# Tuning a nanobody against a Thermotogae glutamine amidotransferase domain

The target, a glutamine amidotransferase type-2 domain-containing protein from Thermotogae: MQKGMKQLCRIVALKADRDFCMEPYFDFFRTMSERGINSPHGDGYGYVLRNLFEETLYRSEQSVVDAPNNDCTVRSVLLHSRKATGDYRRNLMQVHPFAVSMHGKTYYFVHNGVISRLEAREGVTDSQVYFERIVSMMVGGKNEAFALQSVANDLALKHEYTSLNAIFTDLNRFWVLKLNSDNADTYHDFWYTEHDGILMVSSEEPKKYMSIKEKSRRLDNGELFVF

The starting nanobody: QVQLVESGGGLVQAGGSLRLACIASGRTDSILQMAWFRQAPGKEREFVAAISWVDDTTYYGESVKGRFTISRDNAKNTVYLQMNRLKPEDTAVYFCAARNSFTNNVDPEETYRFWGQGTQVTVSS

This is the structural model for those sequences.
Amino acid sequence: MQKGMKQLCRIVALKADRDFCMEPYFDFFRTMSERGINSPHGDGYGYVLRNLFEETLYRSEQSVVDAPNNDCTVRSVLLHSRKATGDYRRNLMQVHPFAVSMHGKTYYFVHNGVISRLEAREGVTDSQVYFERIVSMMVGGKNEAFALQSVANDLALKHEYTSLNAIFTDLNRFWVLKLNSDNADTYHDFWYTEHDGILMVSSEEPKKYMSIKEKSRRLDNGELFVF
Amino acid sequence: QVQLVESGGGLVQAGGSLRLACIASGRTDSILQMAWFRQAPGKEREFVAAISWVDDTTYYGESVKGRFTISRDNAKNTVYLQMNRLKPEDTAVYFCAARNSFTNNVDPEETYRFWGQGTQVTVSS
């Protein structure tokens, strides 16, 4: 293992046209992070949430396992937990979601995977560079879907990687890309579920951790999906 | 809500051409891919062609490749199907469909969330 550093992540994104209580979904996120595939993801977590009036971005170096319960009333949420080694463990600026403000909007980004030989500056992760390139393409006039797909395809062409799985969002629309180097990869994954009017994308099937009757759809490798 | 309305169907002689259009309205900012399917009487619906709303990549069913061309008008939220060298076997109701995914796996009709009501194409001998 040339780098010895690994960044493993769990992701949940939620949206509804109505207010809903975040608590069952935050519990799902914590449980998946603690007991799911390649657990625990306890080296930091972050989220952004939106209700009718405001957006709140939160990031912590603490384990999500120890996070207090979150029962906020929300309309949109993006959650990310990580498992990391080395310098990545102790730098809050490297905890997702990453954010940028442009054209009167704020965009948020999470990534699960490793992109080799991409860290160009001290303290800047491969995930931050991926995000920066998407933003740069949008500054150049490209829309969100095109920017995400084009940057990911370019990275996949020029670099070795495990996964380019990402969510890019303004909390009104969520652009989701599943792109793994190995088609048989079952860890770097996205599942889509519609439950009680709530649209959800998650790293693992929700029925493993919560009572849901609805079937989830596993995204295809290479799929770009919007909700 | 996304609404799809097809037009351009009709009766044409074998060897002729038709151009179908599908106009999308409503929440079209969620569309990443659009497709045409067709259904002949007594048969299962089959994939005809698809186009990416992201980068204009196109896909064709084997029975129409080389004869049909899918395209879109960036300004009008409209997808077209140019059908050349039509055969009696092309007789069917043609349906426009849309989905909020872009993938190379274009054939499974169950992945398309939005459907038009269809337009009849009849190719006479």

The site centred on a target strand running from Gly222 to Phe227, flanked by helix residues Ala145, Phe146 and Gln149 and by loop residues including Arg173. Numbering is sequential along each chain, with no antibody scheme applied. All structures and binding effects here were computed, not measured. Each round altered the reference, meaning the best design so far.

## Round 1: Asp29Ser + Leu32Phe + Phe102Leu

In the nanobody's CDR1, Asp29 formed a salt bridge with target Arg173, and Leu32 rested on Leu224, Phe225 and Val226. Phe102, in CDR3, touched Gln149. Upon substitution, the complex was predicted to form far less readily.

Ser29 kept only a backbone hydrogen bond to Arg173, Leu102 lost Gln149, and Phe32 shifted toward Ala145 and Arg173. Losing the charge pair and some strand packing may both have hurt.

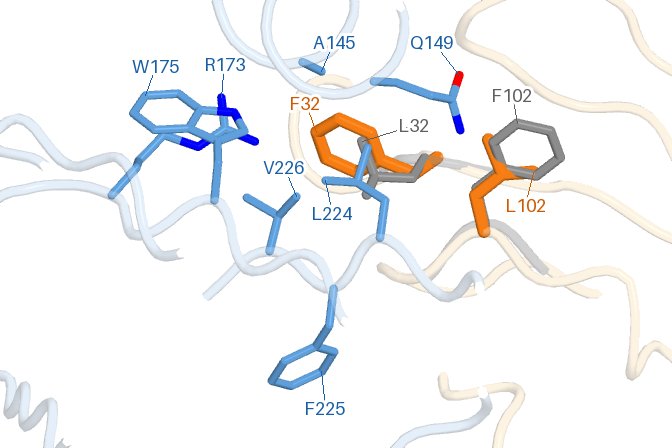
Leu32Phe + Phe102Leu near Gln149, Arg173 and Leu224, with old side chains gray, new ones orange and target residues blue. Each close-up shows one of several predicted models, with close polar atoms joined by dashes; the text goes by what most predictions agree on, which may be fewer bonds.

## Round 2: Ser30Asp + Asn100His

CDR1's Ser30 only grazed target Arg173 and Val226, while CDR3's Asn100 lay against Phe225 and hydrogen-bonded to Val226. The predicted outcome was better binding, and this became the reference.

Asp30 took over the Arg173 salt bridge from Asp29 and leaned on Val226. His100 kept the backbone pairing with Val226, while the binder's Thr103 and Asn105 reached target Asp220. This wider footprint probably helped.

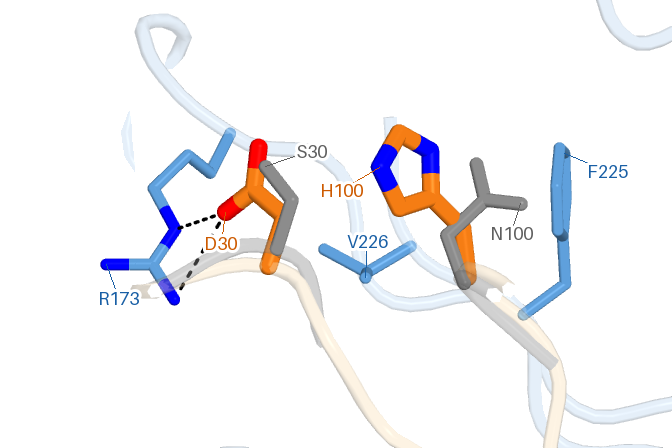
Ser30Asp + Asn100His beside target Arg173, Phe225 and Val226.

## Round 3: Ser101Ala + Thr103Tyr

Both CDR3 residues sat against target Glu223, with Ser101 hydrogen-bonding to it and Thr103 to Asp220. The variant was expected to bind much less tightly than the reference.

No reliable pose emerged. Small hydroxyl side chains suit these carboxylates, and alanine lacks the hydroxyl while tyrosine holds it much farther out.

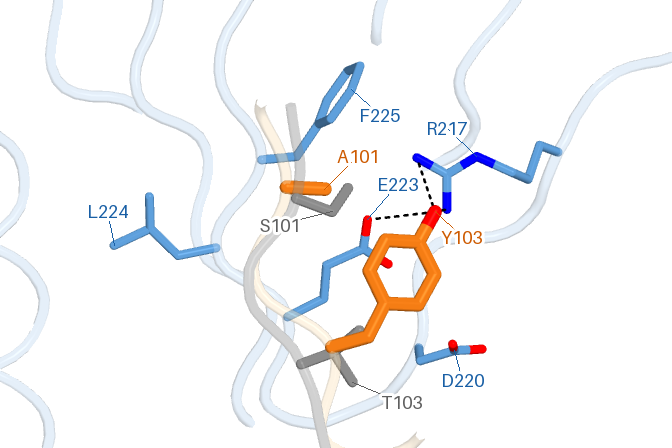
Ser101Ala + Thr103Tyr near target Asp220 and Glu223.

## Round 4: Leu32Val + Phe102Trp

Leu32 covered the target strand's hydrophobic stretch, and Phe102 touched Gln149 while pairing its backbone with Leu224. With these substitutions, the modelled complex formed far less readily.

Its geometry was uncertain. Valine may have been too short, or tryptophan too bulky.

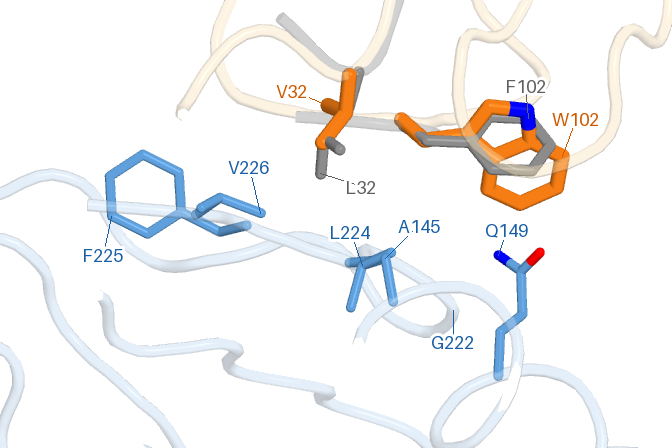
Leu32Val + Phe102Trp among target Gln149, Leu224 and Val226.

## Round 5: Asp30Met + Phe102Thr + Arg113His

Binder Asp30 and CDR3's Arg113 made salt bridges with Arg173 and Glu194, respectively, and Phe102 still met Gln149. Predicted binding improved, and all three substitutions were carried forward.

Met30 spread across Arg173, Val226 and Phe227, and Asp29 regained its salt bridge. Thr102 kept the backbone bond to Leu224 and nestled against that residue, while binder Val54 picked up Gln149. His113 made no lasting contact. Added packing plausibly outweighed the lost Glu194 bridge, though no substitution was tested alone.

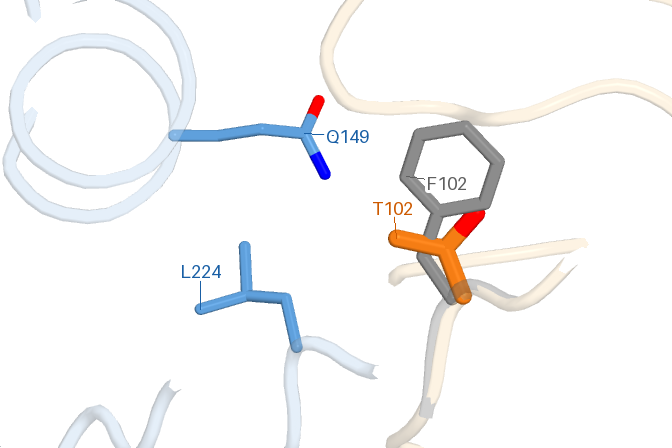
Phe102Thr beside target Gln149 and Leu224.

## Round 6: Asp29Ser + Leu32His

Asp29 was again paired with target Arg173, and Leu32 lay on the strand. This variant was predicted to bind far more weakly than the reference.

It could not be placed with confidence. Removing a charge partner and putting a polar ring on a greasy surface were both plausible costs.

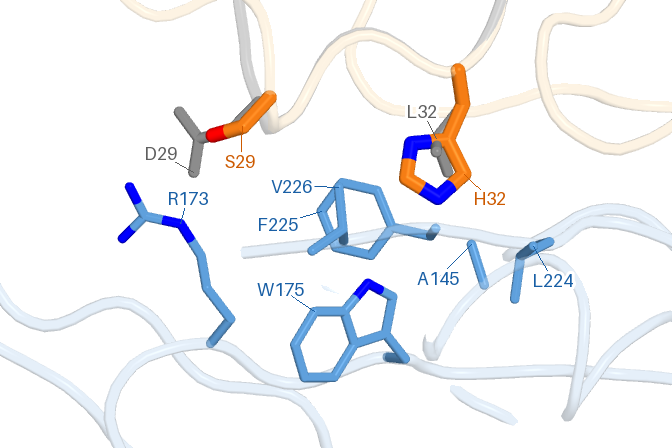
Asp29Ser + Leu32His laid onto the earlier design's pose, near Arg173, Leu224 and Val226.

## Round 7: Ser101Arg + Thr103Leu

The original hydroxyls bonded to target Glu223 and Asp220. After the exchange, the complex was computed to form much less readily.

The pose was unresolved. Arginine complements an acid in charge but may not have fitted, and leucine's side chain cannot hydrogen-bond.

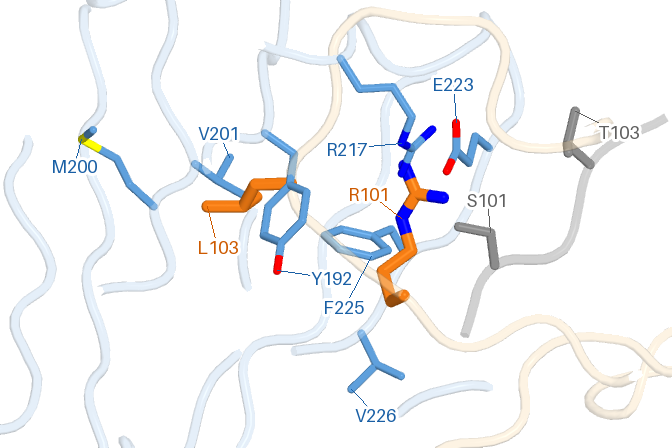
Ser101Arg + Thr103Leu overlaid on the earlier pose, near Arg217, Glu223 and Phe225.

## Round 8: Met30Ser + His100Asn

These substitutions restored starting residues where Met30 touched Arg173, Val226 and Phe227, and His100 touched Phe225 and Val226. The predicted result was a steep decline in binding.

Ser30 scarcely reached the target, whereas Asn100 kept histidine's contacts and added a hydrogen bond to Val226's backbone. That suggested lost methionine packing as the cause, without excluding a role for histidine.

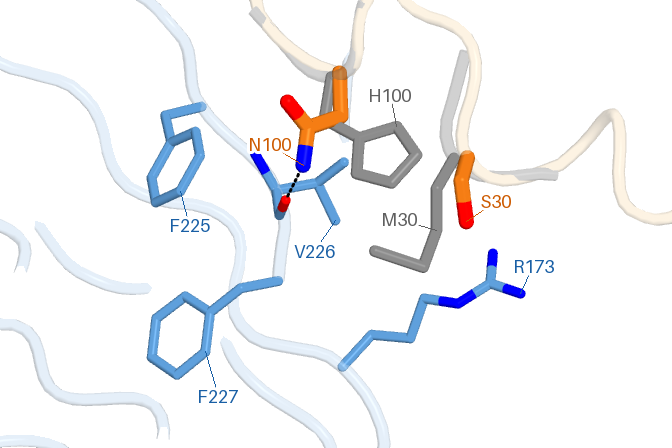
Met30Ser + His100Asn beside target Arg173, Val226 and Phe227.

## Round 9: Val54Ile + Ser101Val + Asn105Thr

Val54, in CDR2, sat between the target helix and Leu224. In CDR3, Ser101 bonded to Glu223 and Asn105 to Asp220. The variant was expected to hold the target far less tightly.

No dependable structure resulted. Valine removed the hydroxyl at 101, though crowding at 54 or shorter reach at 105 could also have mattered.

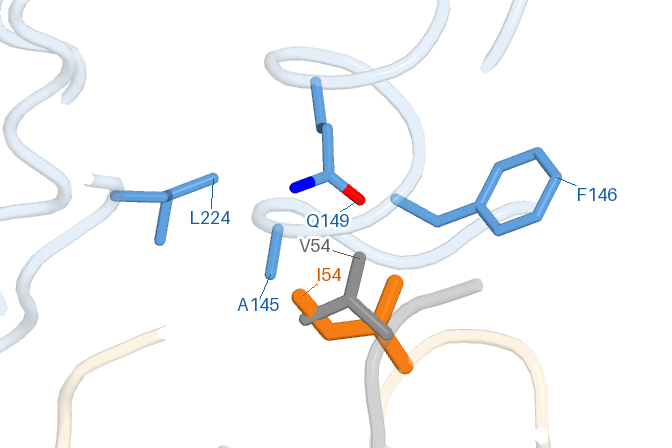
Val54Ile against target Ala145, Phe146, Gln149 and Leu224.

## Round 10: Leu32Met + Ser101Pro

Leu32 and Ser101 contacted neighbouring parts of the target strand, Leu224 to Val226 and Glu223. Once they were replaced, predicted complex formation fell sharply.

The binding mode was unclear. Methionine is a mild swap, but proline removes the hydroxyl and could distort the backbone between the strand-pairing residues 100 and 102.

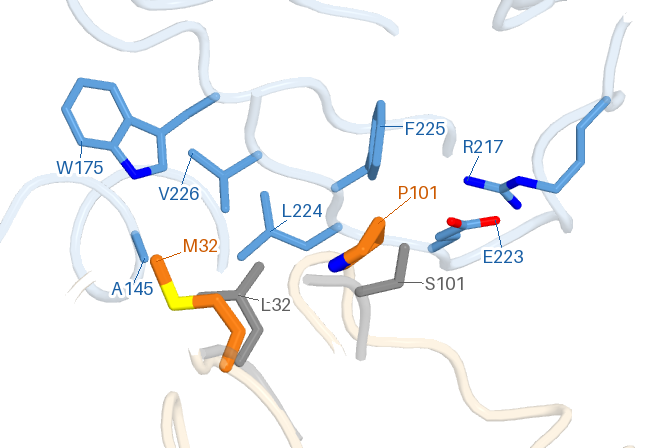
Leu32Met + Ser101Pro placed on the earlier pose, near Glu223, Leu224 and Val226.

## Round 11: Asp55Tyr + Ser101Phe + Thr102Ser

CDR2's Asp55 only brushed target Gln149, while Ser101 engaged Glu223 and Thr102 lay against Leu224. The computed effect was a large loss of binding.

No trustworthy pose was found. Phenylalanine offers an acid no hydroxyl and serine lacks threonine's methyl for packing, so either might have contributed, as might the bulky tyrosine.

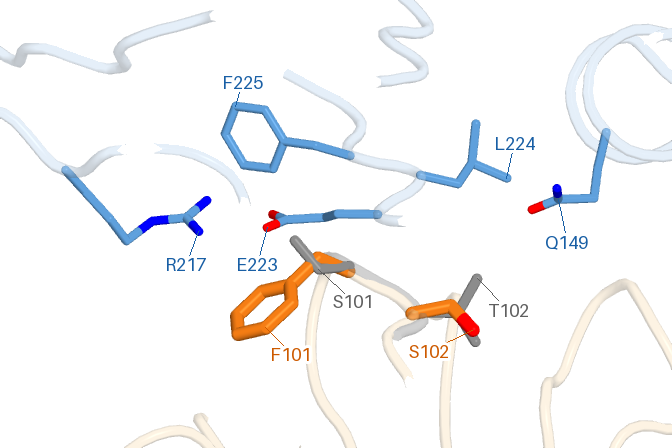
Ser101Phe + Thr102Ser near target Gln149, Glu223 and Leu224.

## Round 12: Asp29Ile + Val54Leu + Asn105Asp

Binder Asp29 paired with Arg173, Val54 met the helix, and Asn105 bonded to Asp220. The variant's predicted affinity was far below the reference's.

Its placement was doubtful. Isoleucine could not form the salt bridge, leucine may have crowded the helix, and Asp105 risked repelling Asp220.

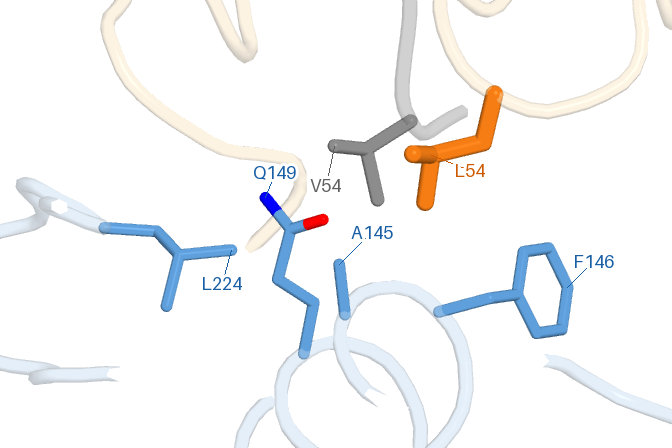
Val54Leu beside target Ala145, Phe146, Gln149 and Leu224.

## Round 13: Met30Leu + Leu32Pro

Both CDR1 residues covered target Val226, with Met30 also reaching Arg173 and Phe227, and Leu32 reaching Leu224 and Phe225. Upon substitution, the modelled complex formed far less readily.

Leu30 lost Val226, and Pro32 touched nothing but Val226. Binder Val54 and Thr102 no longer packed against Leu224, and Thr103 lost its Asp220 bond, suggesting that the disturbance spread beyond CDR1.

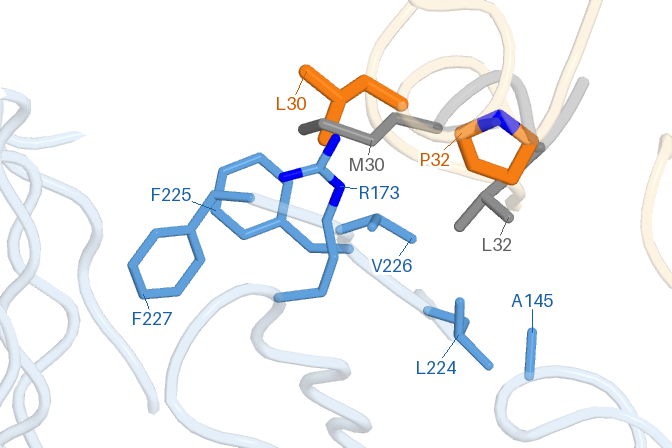
Met30Leu + Leu32Pro along target Arg173 and Leu224 to Phe227.

## Round 14: Ser101Ile + Thr103Lys

Ser101 and Thr103 supplied short hydrogen-bond donors to target Glu223 and Asp220. Replacing them was predicted to weaken binding greatly.

No convincing pose appeared. As in round 7, a positive charge did not rescue the pair, hinting that size and hydrogen-bond geometry mattered more.

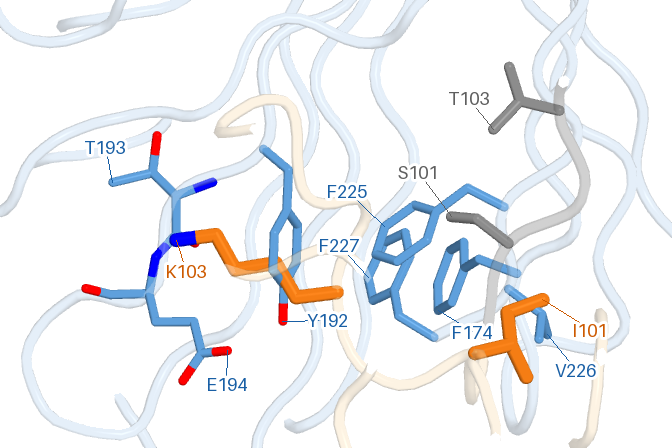
Ser101Ile + Thr103Lys superimposed on the earlier pose, near Glu194, Phe225 and Val226.

## What this target wants

The best design came from round 5 and carried Ser30Met + Asn100His + Phe102Thr + Arg113His relative to the start. It was predicted to bind far better than the starting nanobody, with a confidently modelled interface.

Its sequence: QVQLVESGGGLVQAGGSLRLACIASGRTDMILQMAWFRQAPGKEREFVAAISWVDDTTYYGESVKGRFTISRDNAKNTVYLQMNRLKPEDTAVYFCAARHSTTNNVDPEETYHFWGQGTQVTVSS

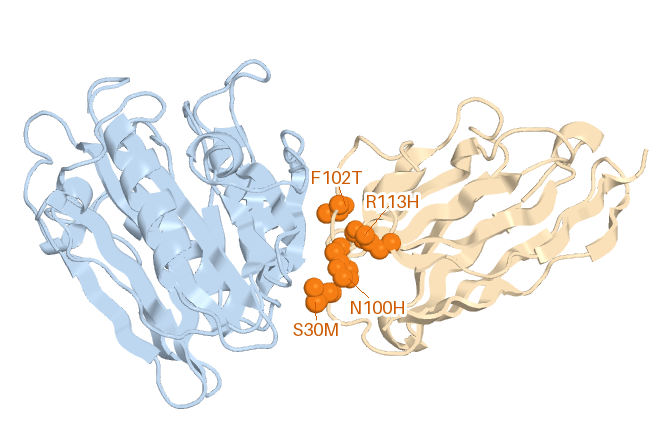
The final complex, with the target pale blue, the binder pale orange and side chains that differ from the start as orange spheres.

The predictions favor a CDR3 whose backbone pairs with target Val226 and Leu224, here through His100 and Thr102. Beside these, they favor small, neutral hydrogen-bond donors: Ser101 for Glu223, and Thr103 and Asn105 for Asp220. Hydrophobic cover came from Met30 over Val226 and Phe227, Leu32 along the strand, and compact Val54 against the helix, while Asp29 supplied an acid for Arg173. The Glu194 salt bridge appeared dispensable.

The predictions argue against replacing Leu32 or Ser101, removing the acid at 29, shrinking Met30, enlarging 54 or 103, and placing an acid opposite Asp220. Because substitutions always came in groups, these preferences remain inferences, best supported at positions 32 and 101, where chemically varied replacements all accompanied large predicted losses.